# Reshaping an antibody Fv against an ester cyclase

The target is an ester cyclase from Solirubrobacter: MTNTALVHRYLEAWNTGDLDAFDALIAPDYVNHSPGLPDPQPGPEGLKPIVAAMRRDTPDLRFELLRIVDGGDHVCVHTRVHPFNALQMQIERIHDDQIAEHWRVTQP

The starting VH and VL, each numbered sequentially: VH: QVQLQQSAAELARPGASVKMSCKASGYTVTSNVIHWVKQRPGQGLEWIGYIDIRNGETEYNQNFKDKTTLTADKSSSTAYMQLNSLTSEDSAVYYCARLNINPEELYWGQGTLVTVSA VL: DIVLTQSPASLAVSLGQRATISCRASESVSDDVYFGMNWFQQTPGQPPKLLIYGASFLASGVPARFSGSGSGTDFSLNIHPMEEDDTAMYFCQQRRIDPITFGGGTKLEIK

Predicted starting complex, target first:
Amino acid sequence: MTNTALVHRYLEAWNTGDLDAFDALIAPDYVNHSPGLPDPQPGPEGLKPIVAAMRRDTPDLRFELLRIVDGGDHVCVHTRVHPFNALQMQIERIHDDQIAEHWRVTQP
Amino acid sequence: QVQLQQSAAELARPGASVKMSCKASGYTVTSNVIHWVKQRPGQGLEWIGYIDIRNGETEYNQNFKDKTTLTADKSSSTAYMQLNSLTSEDSAVYYCARLNINPEELYWGQGTLVTVSA
Amino acid sequence: DIVLTQSPASLAVSLGQRATISCRASESVSDDVYFGMNWFQQTPGQPPKLLIYGASFLASGVPARFSGSGSGTDFSLNIHPMEEDDTAMYFCQQRRIDPITFGGGTKLEIK
Repeated sequence: MTNTALVHRYLEAWNTGDLDAFDALIAPDYVNHSPGLPDPQPGPEGLKPIVAAMRRDTPDLRFELLRIVDGGDHVCVHTRVHPFNALQMQIERIHDDQIAEHWRVTQP
Repeated sequence: QVQLQQSAAELARPGASVKMSCKASGYTVTSNVIHWVKQRPGQGLEWIGYIDIRNGETEYNQNFKDKTTLTADKSSSTAYMQLNSLTSEDSAVYYCARLNINPEELYWGQGTLVTVSA
Repeated sequence: DIVLTQSPASLAVSLGQRATISCRASESVSDDVYFGMNWFQQTPGQPPKLLIYGASFLASGVPARFSGSGSGTDFSLNIHPMEEDDTAMYFCQQRRIDPITFGGGTKLEIK
């Protein structure tokens, strides 16, 4: 699976709330540097509660892909976050066709 | 526009129960979660809990777990809060609110005054 | 539970001057746009009104004289210049971790 395809599936899982999809997309030792929650568990189990909480409050949450730059082992992703109309930049480190590390900056 | 319309003020005796309502209305409502908040005169705001009108799921602040019961009627988009075993400490304004992370979906009902007197 | 301690409890400010209200959290609260500290204004007989979300972002329709700042455990609300309509109670609120908690409030009035 290409890095671009991985990112598309990751955003789709966010946009549809398909939490089980993250088991295939997210590395077991996944580290989230901008979790929004204190001290999350590693791996998909650290991410799923964040996704569930945001989508519970905002069912129309949608990350619109604007740009993607595939650097090989790191992918830069530029999105617009609806309904906030916020801009988000994130870096995803890829290992064994899974997202292993995540950094983000959000500008509302 | 989305609105939360709360039921009229209640006057009750100690030991009684009261049940108040919060009707959600308006166009497309993207969240079905209704929060309840207590405000005593001269006091701050205390979060009671929430109910998801869609499926009846609730979460309570531990301090209110034995005092309150949250229910909902999905067909009328109405949340209810019952206060049990009333004491003077329950005299307050009770708000329902959407405390959404999306600021365009964050707003409050007008409040229901509960007065408990002997 | 995250305890929010507001200071001062009461503040009188001359028209045109700066009002500053502090909110200290017992545990870290993000300045994240999604889960950061909120600030509410409440005039007598009215429900609270959102002023600031995510620590520093101005809610729609709120005048630019309101601003919020802070991260971690220390947050502030600033009003400059102070106007007559700003006489109200002000509350900080965290919603990052249930139970949702509020500061004890600050009464702001014209000196």

All structures and outcomes here are computed rather than measured, so real binding may differ.

## Mutant 1

What happens when we change VH asparagine 55 to aspartate, VH asparagine 100 to proline and VL serine 30 to glycine?

Prediction: The combination is expected to help and becomes the running best. VH Asp55 and Asp52 gain salt bridges to target Arg56, although VH Arg54 brings a like charge close. VH Pro100 gives up hydrogen bonds to target Asp57 and Thr58, and VL position 30 still makes no lasting contact. The bridges may outweigh the losses, but no substitution can be credited individually.

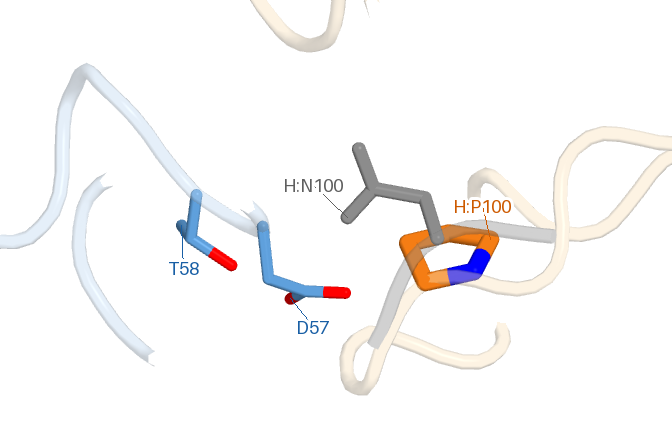
VH asparagine 100 (old, gray) to proline (new, orange), with target Asp57 and Thr58 (blue). Throughout, dashed lines are the polar contacts of just the one model drawn; a bond that most other predictions lack is treated as absent in the text.

## Mutant 2

What about VH asparagine 102 to leucine?

Prediction: This is predicted to be beneficial and is carried forward. Leucine keeps the contact with target Phe84 and adds Thr58, while VH Ile101 releases Phe84. A nonpolar side chain probably suits that aromatic ring better than an amide does.

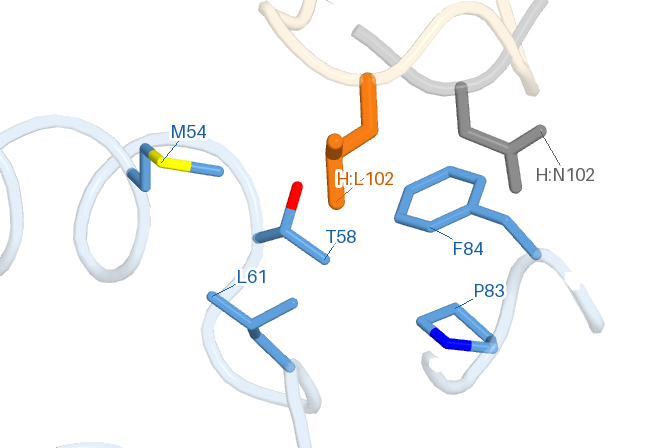
VH asparagine 102 to leucine, with target Met54, Thr58, Leu61, Pro83 and Phe84.

## Mutant 3

How does VL aspartate 31 to glycine fare?

Prediction: It is predicted to be severely damaging and is dropped. The aspartate has no lasting target contact, yet the mutant cannot be placed reliably on the target. The contacts do not explain this.

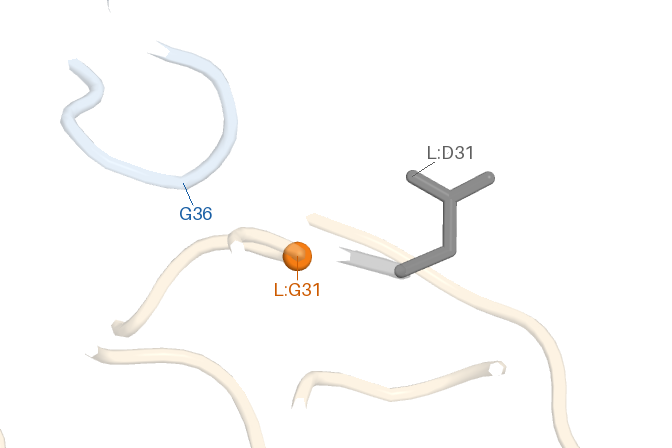
VL aspartate 31 to glycine, with target Gly36.

## Mutant 4

What would you expect from VL arginine 95 to lysine?

Prediction: Lysine is expected to hurt, so arginine stays. Arginine only grazes target Asp57 here, whereas lysine forms a salt bridge with it. That apparent gain leaves the outcome unexplained.

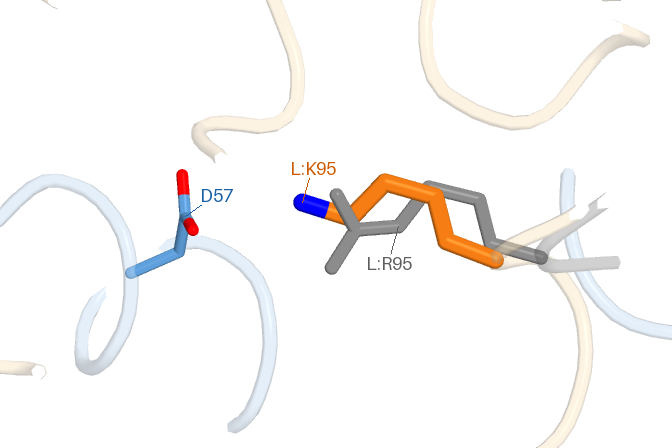
VL arginine 95 to lysine, with target Asp57.

## Mutant 5

And VL valine 33 to glycine?

Prediction: This is predicted to destabilize the complex greatly and is discarded. Valine rests against target Thr106 and Pro108; with glycine, no dependable binding arrangement emerges. Removing the side chain probably costs that packing and may loosen the loop.

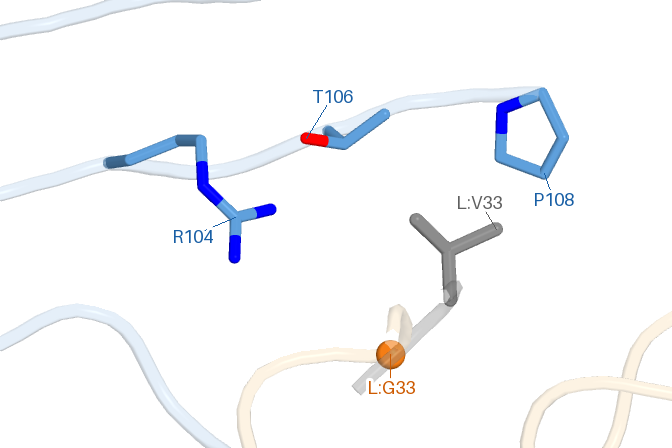
VL valine 33 to glycine, overlaid on the earlier pose, with target Arg104, Thr106 and Pro108.

## Mutant 6

In VL, what if we change aspartate 31 to glycine, phenylalanine 57 to tyrosine and proline 99 to threonine?

Prediction: The set is predicted to be advantageous and joins the running best. Tyrosine keeps the ring contact with target Pro108, and the other two positions remain without lasting contacts. Elsewhere, VL Ile97 gains nonpolar packing against target Ile50 and Ala53, which may contribute. VL Gly31 fares badly alone, so its effect apparently depends on context.

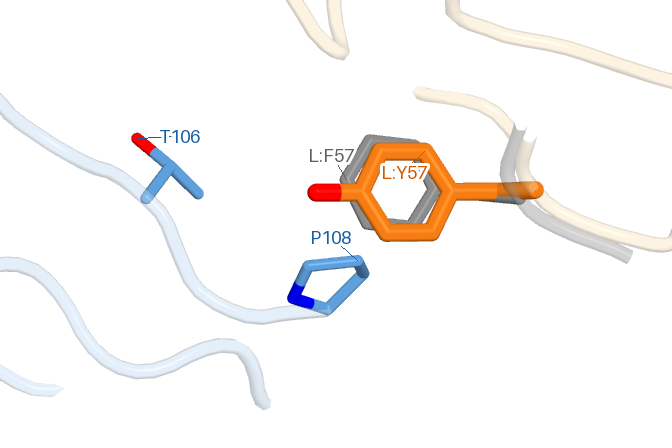
VL phenylalanine 57 to tyrosine, with target Thr106 and Pro108.

## Mutant 7

What follows from VH arginine 54 to leucine, VH isoleucine 101 to leucine and VL arginine 96 to valine?

Prediction: The effect is predicted to be neutral, and the running best stands. VH position 54 loses only a glancing contact with target Pro59. VH Leu101 holds target Met54 and Asp57, though not Ala53, and VL Val96 still meets target Pro38.

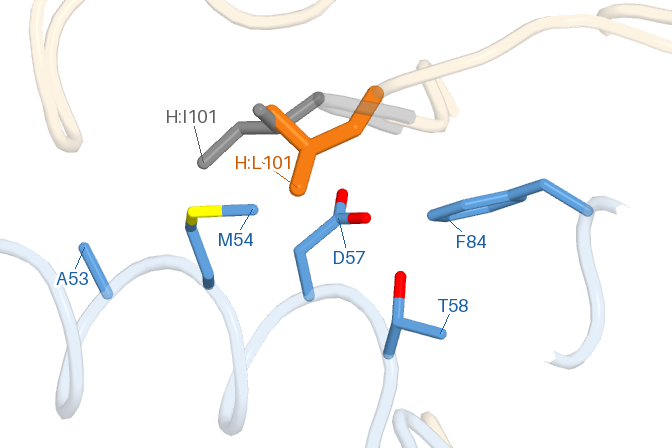
VH isoleucine 101 to leucine, with target Ala53, Met54, Asp57, Thr58 and Phe84.

## Mutant 8

How about VH isoleucine 101 to arginine, VL aspartate 32 to asparagine and VL phenylalanine 35 to aspartate?

Prediction: These are predicted to be deleterious and are not kept. The binder shifts, and VH Arg101 forms a salt bridge with target Asp57. However, VL position 32 loses its bridge to target Arg104, and VL position 35 leaves target Gly36 and Leu37. One new charge pair seemingly cannot repay those losses.

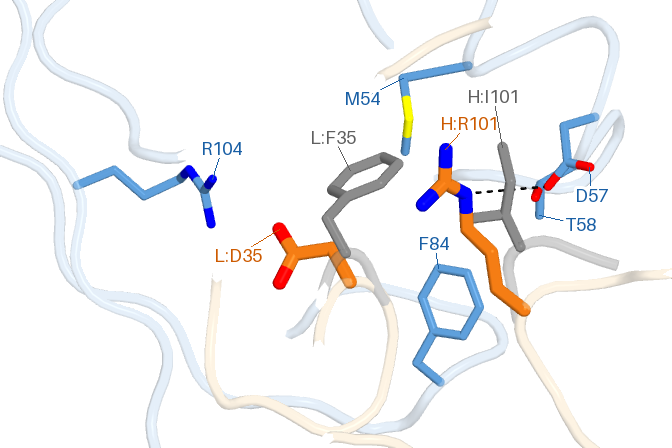
VH isoleucine 101 to arginine and VL phenylalanine 35 to aspartate, the old binder overlaid on the new pose, with target Met54, Asp57, Phe84 and Arg104.

## Mutant 9

Where do VH leucine 102 to arginine, VL tyrosine 57 to isoleucine and VL arginine 95 to histidine take us?

Prediction: They are expected to hurt badly and are set aside. VL His95 lacks the salt bridge that arginine now makes with target Asp57, and VL Ile57 only brushes target Pro108. VH Arg102 gains a hydrogen bond to the backbone of target Phe84 but places a charge beside this nonpolar residue. Any of these could contribute.

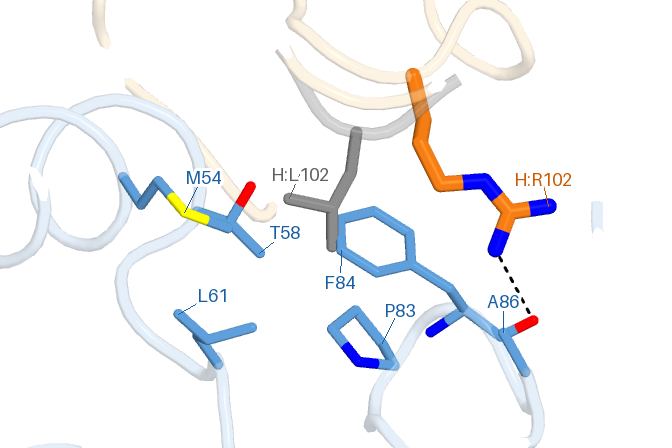
VH leucine 102 to arginine, with target Met54, Thr58, Pro83 and Phe84.

## Mutant 10

In VH, what comes of valine 29 to isoleucine, serine 31 to threonine and aspartate 52 to valine?

Prediction: The trio is predicted to destabilize the complex and is dropped. Position 29 stays out of contact, while position 31 loses its hydrogen bond to the backbone of target Asp57. Target Arg56 loses its bridges to VH positions 52 and 55 and pairs with VH Glu57 and VL Asp98, perhaps a poorer arrangement.

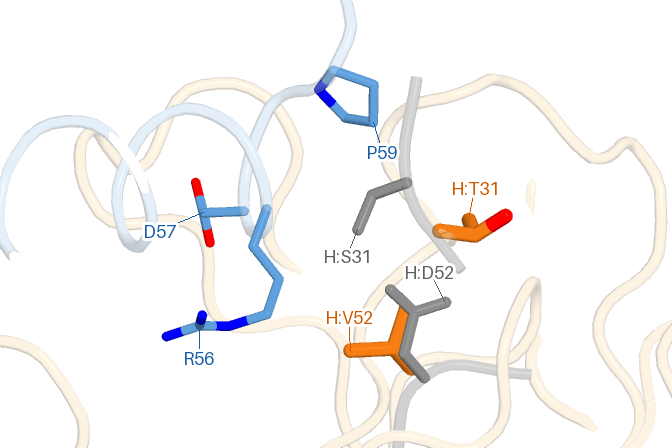
VH serine 31 to threonine and aspartate 52 to valine, with target Arg56, Asp57 and Pro59.

## Mutant 11

What do VH valine 33 to leucine, VH glutamate 104 to aspartate and VL tyrosine 34 to methionine do together?

Prediction: They are predicted to be tolerated, leaving the running best unchanged. VL Met34 keeps target Met54 and adds Thr106, but loses Arg104 and the hydrogen bond to Gln88. New packing of VH Leu33 against target Asp57, and VH Asp104 against target Phe84, may compensate.

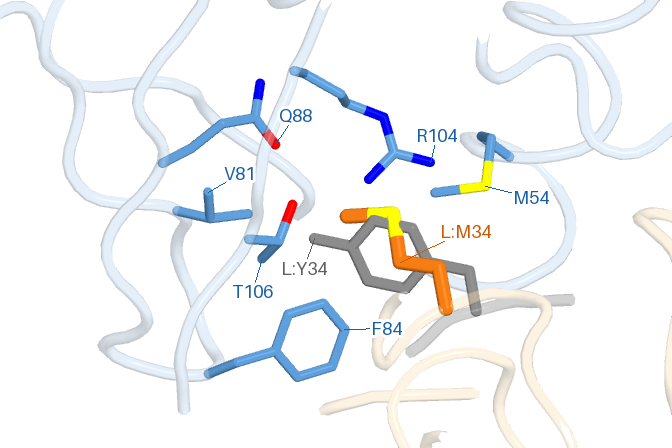
VL tyrosine 34 to methionine, with target Met54, Gln88, Arg104 and Thr106.

## Mutant 12

What if we combine VH valine 29 to phenylalanine, VH valine 33 to glutamine and VL tyrosine 57 to isoleucine?

Prediction: This mutant is predicted to be damaging and goes no further. VH Phe29 reaches target Pro83, and VL Ile57 keeps target Pro108. But VH Gln33 only skims target Arg56, and VH Tyr50 stops packing there too, so a looser fit around that arginine is a plausible cause.

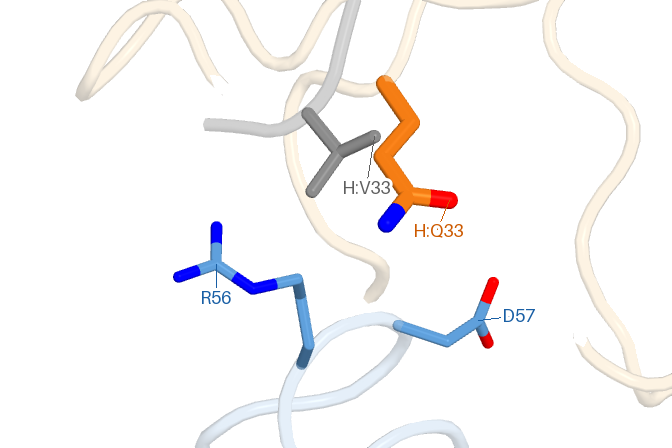
VH valine 33 to glutamine, with target Arg56 and Asp57.

## Mutant 13

How would you judge VH leucine 99 to valine, VH proline 100 to asparagine and VL arginine 96 to proline?

Prediction: A deleterious effect is predicted, so none is kept. VH position 99 still grazes target Asp57. VH Asn100 regains its hydrogen bond to target Thr58, and the VH Ile101 backbone switches from target Asp57 to Thr58. VL Pro96 loses target Pro38. Either the rearranged loop or the lost packing may be responsible.

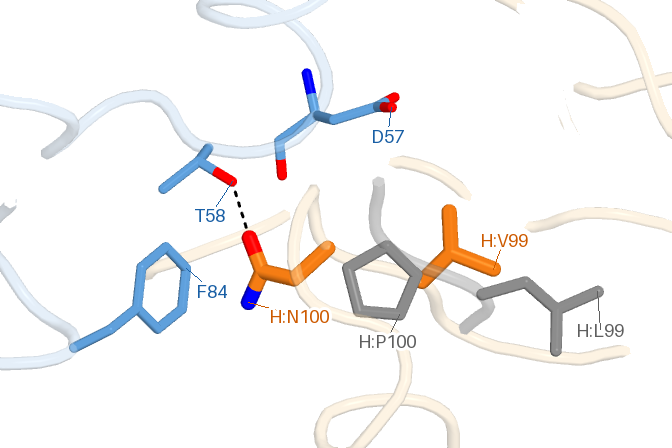
VH proline 100 to asparagine and leucine 99 to valine, with target Asp57, Thr58 and Phe84.

## Mutant 14

What does the framework substitution VL tyrosine 53 to leucine do?

Prediction: It is predicted to be neutral, and tyrosine stays. Both side chains lie against target Pro108, suggesting that this contact does not need an aromatic ring.

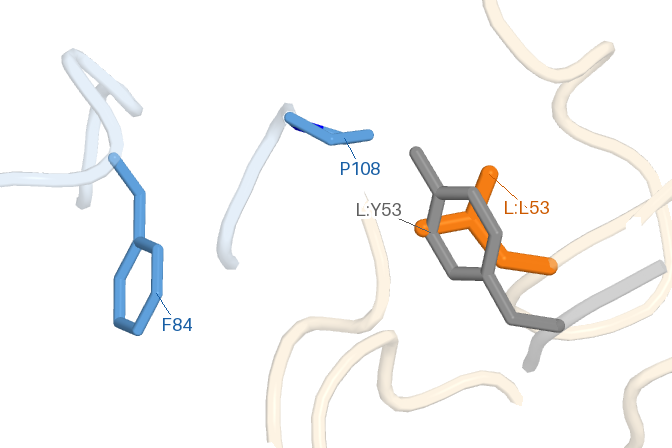
VL tyrosine 53 to leucine, with target Phe84 and Pro108.

## Mutant 15

In VL, what about glycine 30 to histidine, tyrosine 53 to leucine and isoleucine 97 to valine?

Prediction: They are expected neither to help nor to hurt, and are not adopted. VL His30 makes no lasting contact, and VL Leu53 keeps target Pro108. VL Val97 retains target Ile50 and Ala53 while trading Pro49 for Leu37 and a backbone hydrogen bond with Gly36, apparently an even exchange.

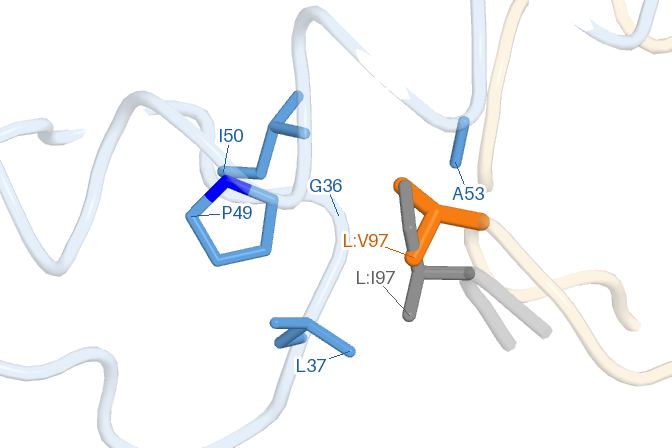
VL isoleucine 97 to valine, with target Gly36, Leu37, Pro49, Ile50 and Ala53.

## What does this target want?

Mutant 6 is the overall best, predicted to be far better than the start: VH: QVQLQQSAAELARPGASVKMSCKASGYTVTSNVIHWVKQRPGQGLEWIGYIDIRDGETEYNQNFKDKTTLTADKSSSTAYMQLNSLTSEDSAVYYCARLPILPEELYWGQGTLVTVSA VL: DIVLTQSPASLAVSLGQRATISCRASESVGGDVYFGMNWFQQTPGQPPKLLIYGASYLASGVPARFSGSGSGTDFSLNIHPMEEDDTAMYFCQQRRIDTITFGGGTKLEIK

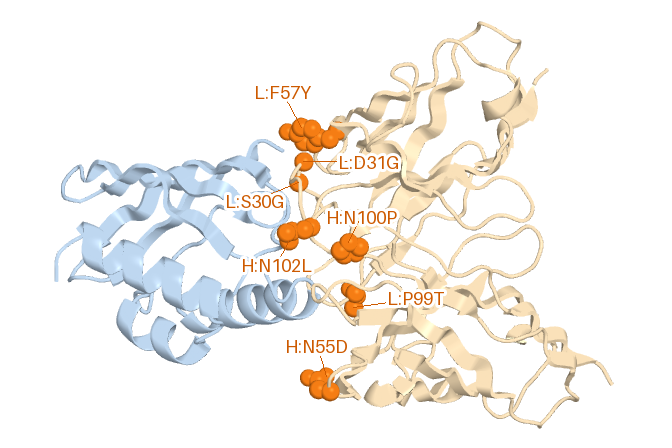
The final complex, with the target pale blue, the binder pale orange and side chains that differ from the start as orange spheres.

The predictions favor complementary charges: VH Asp52 and Asp55 at target Arg56, supported by packing from VH Val33 and Tyr50, and VL Asp32 at target Arg104. Target Asp57 takes a salt bridge from VL Arg95 and hydrogen bonds from VH Ser31 and the VH Ile101 backbone.

Elsewhere they favor nonpolar side chains: VH Leu102 at target Phe84, VH Ile101 and VL Tyr34 at target Met54, VL Phe35 at target Leu37, VL Ile97 at target Ile50, and VL Val33, Tyr53 and Tyr57 around target Pro108. Some nonpolar alternatives appear tolerated at VH 101 and VL 34, 53 and 97.

They argue against glycine at VL 33, glycine alone at VL 31, and lysine at VL 95. They also disfavor combinations that disturb the pocket for target Arg56 or put charges at the nonpolar contacts, even when a new salt bridge appears.